Designing a minibinder against PaaD

The binder covers a patch of the target made of an exposed strand, neighbouring helices and loops, and stretches near both ends of the chain. That target is the phenylacetic acid degradation protein PaaD from Pseudomonadota. The starting design, a minibinder of 63 residues, pairs its first strand with the exposed one and lays its second helix and the following loop alongside.

Target sequence: MLSGDKASAALGMELQNVGAGTATLSMLVRRDMVNGHNIAHGGMVFSLADTAFACACNSHNVVNVAQSCHINFTRPALLGDVLTAKAVEVTRGRRSGVYDVRVENQDGKLVALFRGQCANLNENIVET

Starting binder sequence: SDLLKALEEKFADAPDTLKAFLFIAEQLRGQPPESKIEFTAGDKSATITFKEAVDLAKEVRAQ

Folding the sequences together gives this model.
């Protein structure tokens, strides 16, 4: 689960939408995120995708933790880009779920594709 | 609050989902309080501010 996510706050992530098995977050690529060629470090893009994944997999009020993740970087994220990560549920079983996250820039160009598998801890996030 | 009751009525078919949405919004601190967040379940959606989501999350925990 997201746990008082100081990392997302430090990186300036903003939640735009959360639905059942879905989440959309945005992040501005700041000067402190880029290398000398004004390209964001891949870890910054990964962090955005991972946060969107965490929101989506926990959107059913059951505690889930990340089990494995894979990312492909398809385009550089540049200083000043506004990145949008959209997580969607691919499948959800009793013990695990699989989520795809697409990260796009402000021009709608694909920056990264992320797939994560979460593990269901069989606990409610908020008591029902 | 009147807002919480309206959201509970709108998402009556998915009460656990509404609670999860409010909790998730509350964890993503640093977002401007006036910024908007959309909650979606099936055909139904609602848009509230980040401040409202945080205040409602606290209200739900107090119940």
């Amino acid at each position: 689960m997201l746990s008082g996510d100081k990392a997302s706050a430090a990186l300036g992530m903003e939640l735009q939408n959360v639905g059942a098995g879905t989440a959309t977050l945005s992040m501005l690529v700041r000067r402190d995120m880029v290398n000398g060629h004004n390209i964001a470090h891949g870890g910054m893009v990964f962090s955005l995708a991972d946060t969107a994944f965490a929101c989506a997999c926990n959107s059913h009020n059951v505690v889930n933790v990340a089990q494995s993740c894979h990312i492909n970087f398809t385009r550089p994220a540049l200083l000043g880009d506004v990145l949008t990560a959209k997580a969607v549920e691919v499948t959800r079983g009793r013990r695990s779920g699989v989520y795809d996250v697409r990260v796009e820039n402000q021009d709608g160009k694909l920056v990264a594709l992320f797939r994560g598998q979460c593990a269901n801890l069989n606990e409610n996030i908020v008591e029902t | 609050s009147d807002l919480l009751k309206a959201l509970e009525e709108k998402f009556a078919d998915a009460p656990d989902t509404l609670k999860a949405f409010l909790f998730i919004a509350e964890q993503l601190r640093g977002q401007p309080p006036e910024s908007k967040i959309e909650f979606t379940a099936g055909d139904k959606s609602a848009t509230i501010t980040f401040k409202e989501a945080v205040d409602l999350a606290k209200e739900v925990r107090a119940q």

Believable as they may seem, all the structures and binding effects here are computed, and none has been measured. Each mutant is made from the best design so far, the incumbent, and compared with it.

1. What does F50L do, at a position in the binder's third helix with no lasting target contact? The mutant ranks about the same, so the starting design stays. The leucine makes no consistent contact either, which probably explains the indifference, although binder P32 loses its contact with target E14.

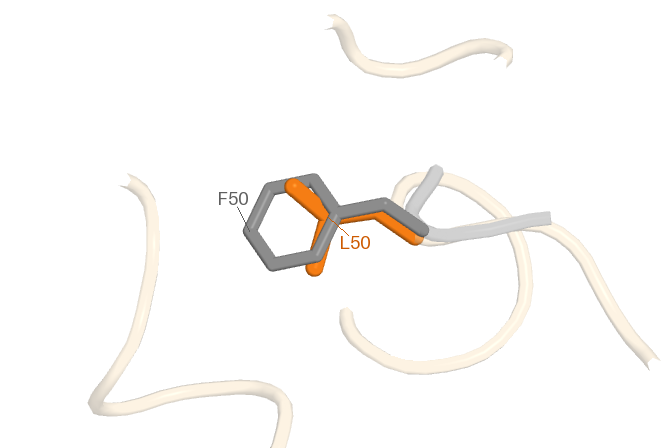
F50L is shown with the old side chain gray and the new one orange; target residues, blue in close-ups, are too distant to appear. Here and below, any dashes link polar atoms that lie close in one sampled model; the text counts only contacts that most of the models share.

2. Binder D16 rests on target T128, binder F23 on target I125 and V126, and binder I37 on target L15. How does D16K/F23L/I37A fare? Predicted binding is far weaker, and the edits are dropped. The mutant cannot be placed reliably on the target. Shrinking two hydrophobic side chains may remove too much packing, but this mutant alone cannot assign the blame.

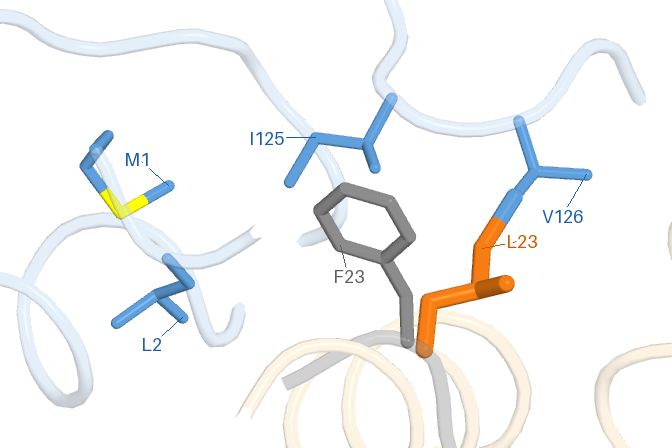
F23L is shown with target M1, L2, I125 and V126.

3. What follows from A20R/Q31H/P32Q? Binder A20 lies against target S59 and N61. In the binder's loop, Q31 and P32 touch target E14, and Q31 also contacts target L15 and hydrogen-bonds to its backbone. The mutant ranks far worse and is discarded. No trustworthy bound structure emerges, so crowding by the arginine and a disturbed loop are only possibilities.

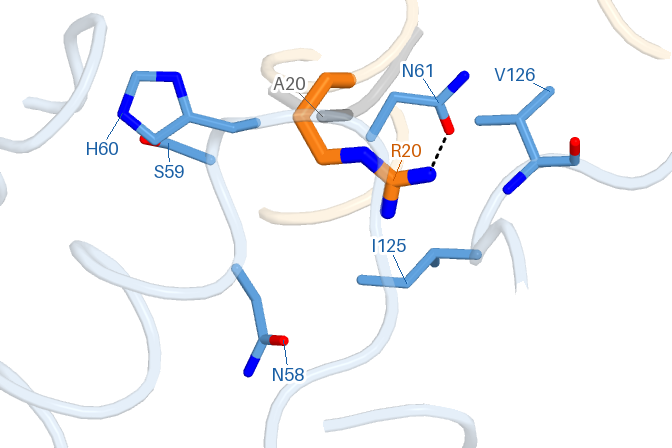
A20R appears beside target N58, S59, H60 and N61.

4. Binder L28, in the loop after the second helix, touches target L15. What comes of L28F? Predicted binding is stronger, and this mutant becomes the incumbent. The ring keeps target L15 and also reaches S8, M13, L25, T51 and C55. It seems to fill a largely hydrophobic pocket, outweighing the contacts that binder F21 and I24 give up.

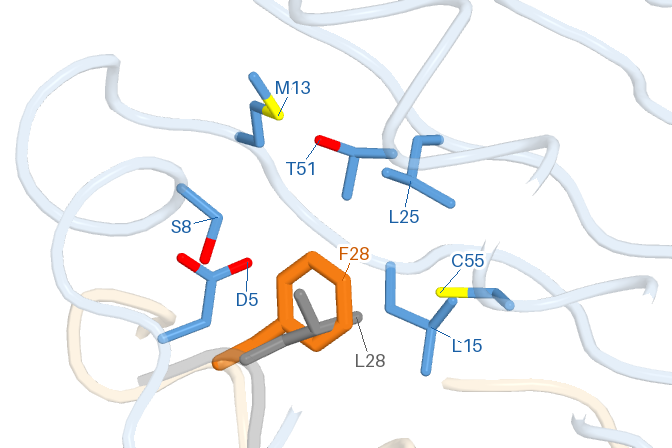
L28F is shown among target S8, M13, L15, L25, T51 and C55.

5. Does K19R matter, where the binder's lysine leans on target V126? The mutant is about level by the score and is not kept. Arginine leans on the same valine, suggesting that either long side chain supplies the nonpolar stem for this contact.

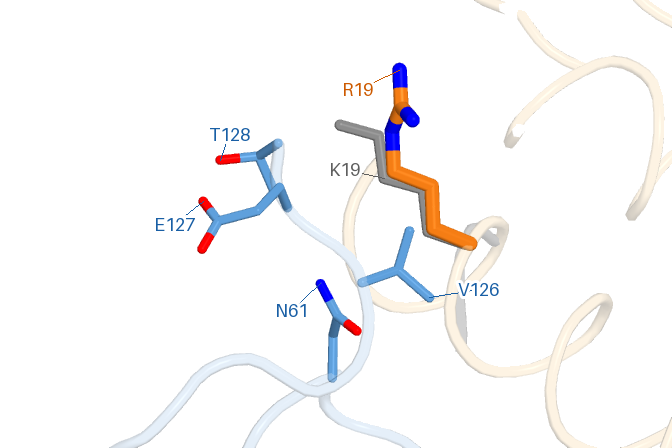
K19R is drawn with target N61, V126, E127 and T128.

6. How does F28Q affect the pocket where the binder's ring meets target S8, M13, L15, L25, T51 and C55? The mutant is expected to be a weaker binder, so F28 stays. Glutamine hydrogen-bonds to target S8 and touches L15 but misses the rest of the lining. The polar bond apparently cannot replace the buried ring.

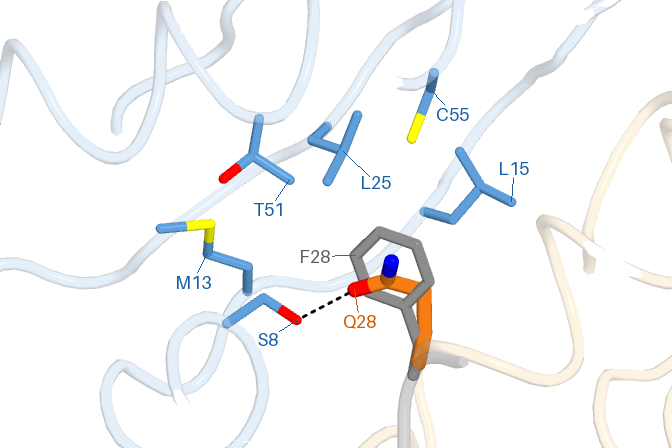
F28Q appears with target S8, M13, L15, L25, T51 and C55.

7. What happens when A20D puts a charge where the binder's alanine meets target S59 and N61? The mutant ranks worse, and alanine is retained. Aspartate touches target N61 and bonds to its backbone but leaves S59, while binder K19 and F23 lose target V126 and I125 respectively. Despite gains elsewhere, a larger, charged group probably sits awkwardly here and shifts the helix.

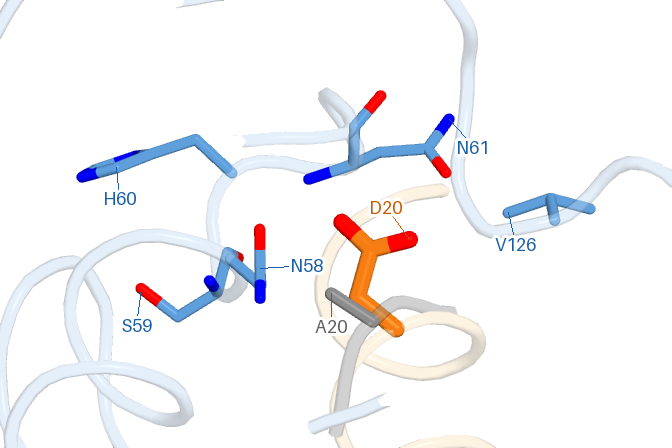
A20D is shown near target N58, S59, H60, N61 and V126.

8. In the incumbent, binder F21 rests on target V18. Where does F21I lead? It is superior by the score and is carried forward. Isoleucine touches target V18 and G19, binder I24 gains target N58 and S59, and binder F39 gains target V18, though binder T40 loses its hydrogen bond to target N17. In this setting, the smaller side chain may let its neighbours settle closer.

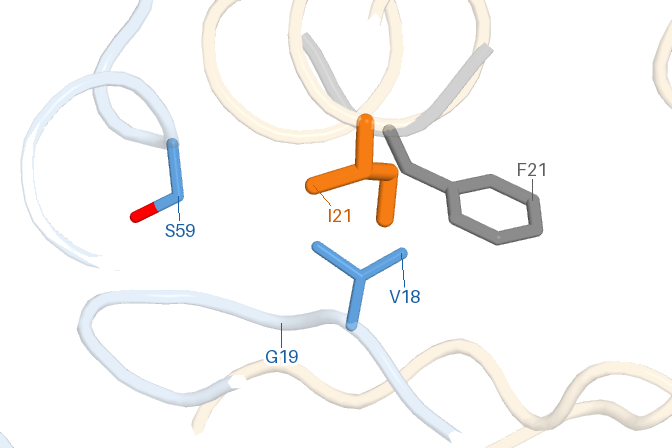
F21I is drawn beside target V18, G19 and S59.

9. What about I21H/Q31V/A41G? Binder I21 contacts target V18 and G19, binder Q31 holds target E14 and L15, and binder A41 only grazes target A20. The mutant is expected to be a far weaker binder and is set aside. Its placement is too uncertain to read contacts from. Histidine adds polarity, valine cannot make glutamine's hydrogen bond, and glycine may loosen the strand; any of these could contribute.

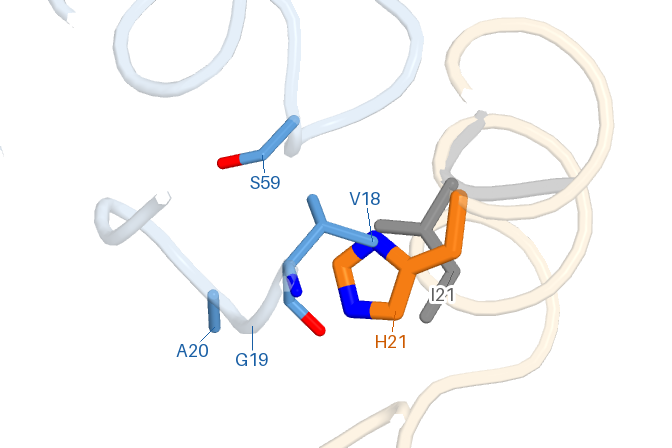
I21H appears with target V18, G19, A20 and S59.

10. Does I21M alter how the binder meets target V18 and G19? Predicted binding is essentially unchanged, and isoleucine stays. Methionine touches both residues too, so the position seems to accept more than one hydrophobic shape.

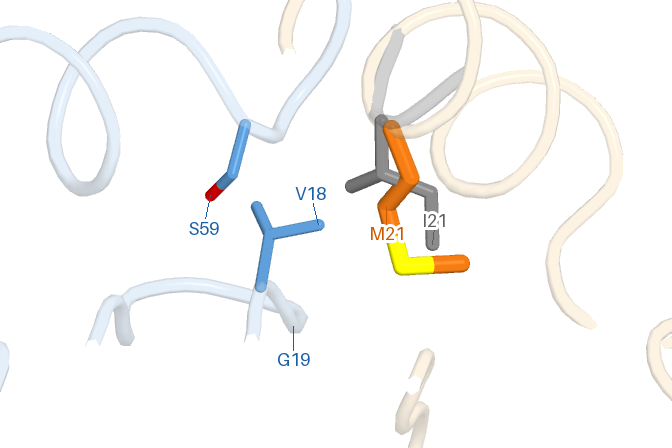
I21M is shown next to target V18, G19 and S59.

11. Binder I37, on the pairing strand, lies against target L15. What is the effect of I37N? The mutant is far inferior by the score and is rejected. No dependable complex is predicted. A hydrophobic side chain here probably anchors the strand against the target or supports the binder's own fold, which would also fit the earlier mutant containing I37A.

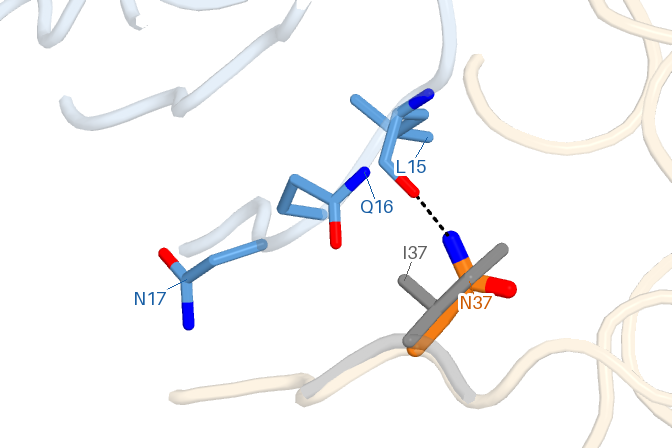
I37N is drawn with target L15, Q16 and N17.

12. How does the charge reversal D16K play out alone, now that the binder's aspartate merely brushes target H60, N61 and T128? It ranks about the same, leaving the incumbent in place. Lysine settles on target T128, and the sign of the charge appears to matter little at this edge.

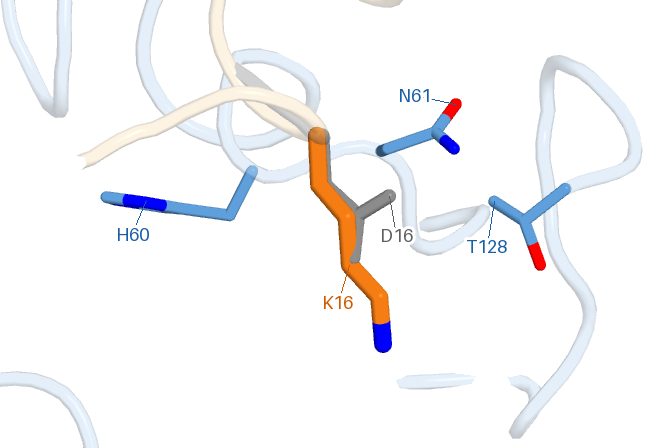
D16K appears alongside target H60, N61 and T128.

13. And what of D16Y, replacing that same light contact with target H60, N61 and T128? Predicted binding is weaker, so aspartate remains. Tyrosine lies against target N61 and T128, but binder A20 loses target S59 and binder I24 loses target V18. Accommodating a ring at the edge may cost more central packing.

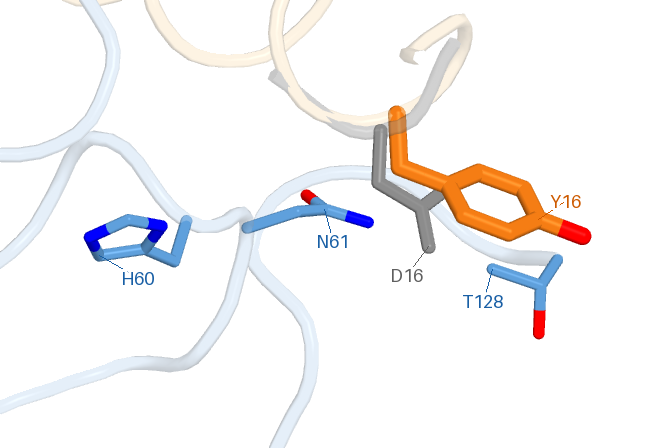
D16Y is shown with target H60, N61 and T128.

14. Binder F23 now touches target L2, I125 and V126. What does F23V bring? The mutant is expected to bind about as well and is not adopted. Valine keeps target I125 and V126 while losing L2, and binder I24 also sheds some contacts. A modest hydrophobic side chain seems sufficient here.

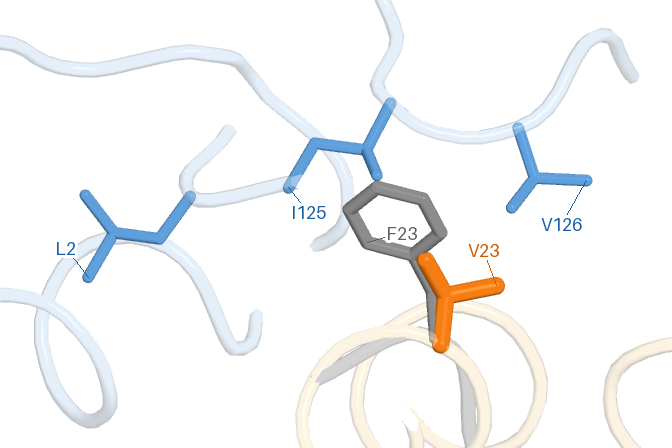
F23V is drawn near target L2, I125 and V126.

15. How does T17E/I21F/F39L compare, given that binder T17 touches target A20, binder I21 touches target V18 and G19, and binder F39 touches target V18? It ranks better and becomes the incumbent. Glutamate lies against target H60 and hydrogen-bonds to it, the restored phenylalanine spans target V18, G19 and A20, and leucine only skims target N17 and V18. The new bond may help, and a smaller residue at binder position 39 may make room for the ring that earlier lost to isoleucine. No single edit can be credited.

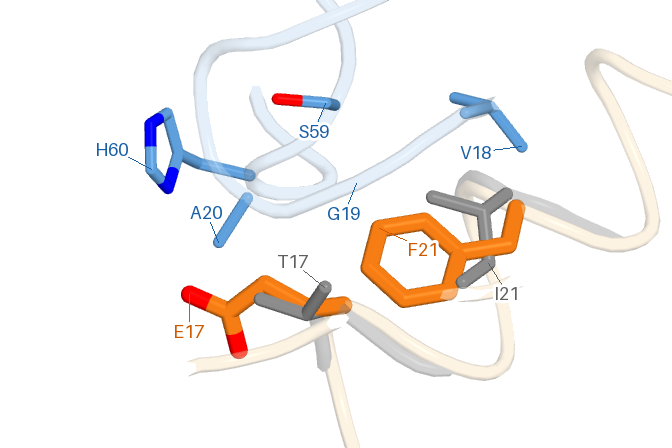
I21F and T17E appear with target V18, G19, A20, S59 and H60.

16. Binder K19 leans on target V126, while binder A25 and A41 just graze target L15 and A20 respectively. What results from K19R/A25R/A41V? Predicted binding is far weaker, and none of the edits is kept. The new side chains hardly reach the target, binder F21 loses target G19 and A20, and binder E17 no longer lies against target H60. Since K19R alone was neutral earlier, added bulk at binder position 25 or 41 is the likelier cause, though neither is tested separately.

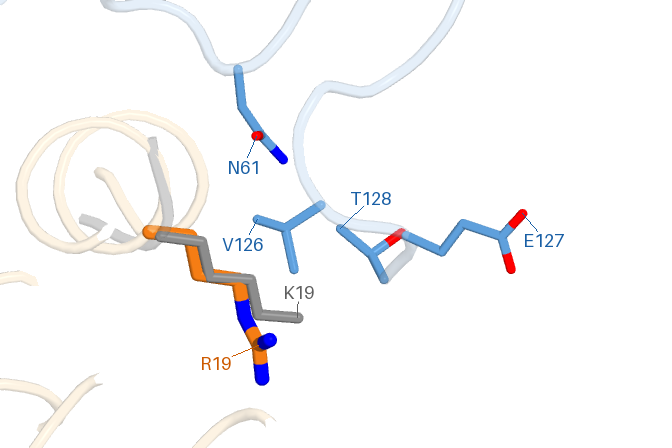
K19R is shown beside target N61, V126, E127 and T128.

17. What does D16K/E17V/G30N do? Binder D16 brushes target H60, N61 and T128, binder E17 hydrogen-bonds to target H60, and binder G30 scarcely meets target A9. The mutant is inferior by the score, so the incumbent holds. Lysine makes only glancing contact, valine turns to target G19 and A20, and asparagine touches target A9 and bonds to its backbone. Meanwhile binder F21 loses target G19 and A20, and binder K19 loses target V126. These losses and the missing histidine bond may outweigh the gains, but the edits cannot be disentangled.

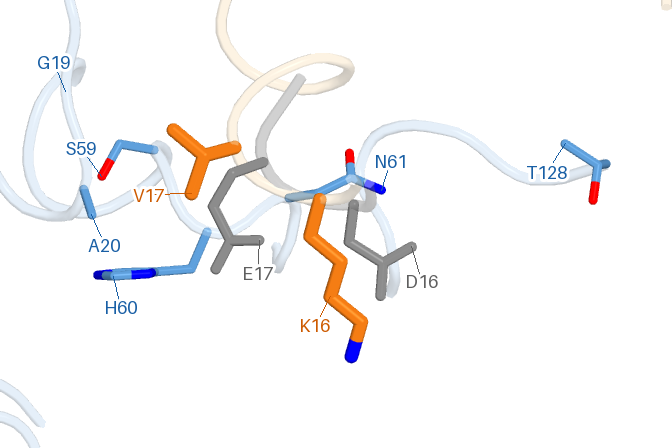
E17V and D16K are drawn with target G19, A20, S59, H60, N61 and T128.

The best design overall is mutant 15, which ranks far better than the start and has a confidently predicted interface. It carries T17E/L28F/F39L, position 21 having returned to phenylalanine.

Final binder sequence: SDLLKALEEKFADAPDELKAFLFIAEQFRGQPPESKIELTAGDKSATITFKEAVDLAKEVRAQ

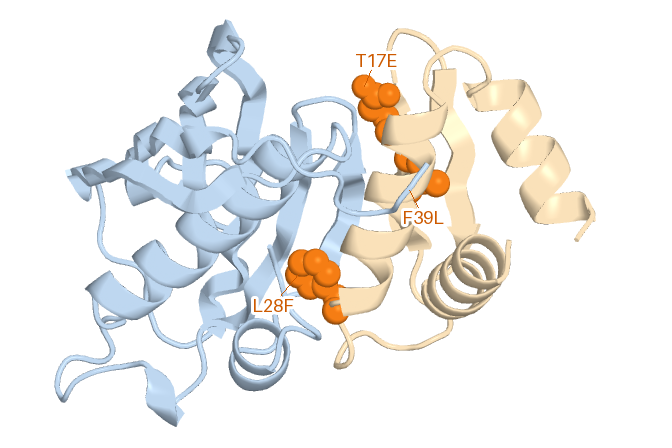
The final complex is shown with the target pale blue, the binder pale orange and the side chains that differ from the start as orange spheres.

For this target, the predictions favor a hydrophobic centre beside a paired strand. Binder position 28 is best served by an aromatic ring in the pocket around target M13, L15, L25 and C55, and position 37 by a hydrophobic side chain like isoleucine against target L15. Binder E38 and T40 pair through their backbones with target Q16, V18 and A20, binder I24 covers target V18, C55, N58 and S59, and binder Q31 bonds to the backbone of target L15, though none of these four is tested alone.

Along the binder's second helix, the predictions favor a small residue at 20 and hydrophobic ones at 21 and 23, with the best shape at 21 apparently depending on its neighbours. Lysine or arginine serves at 19, and glutamate at 17, facing target H60, belongs to the best combination. They disfavor polar replacements at binder positions 28 and 37, a larger charged residue at 20, tyrosine at 16 and, less certainly, extra bulk at 25 or 41.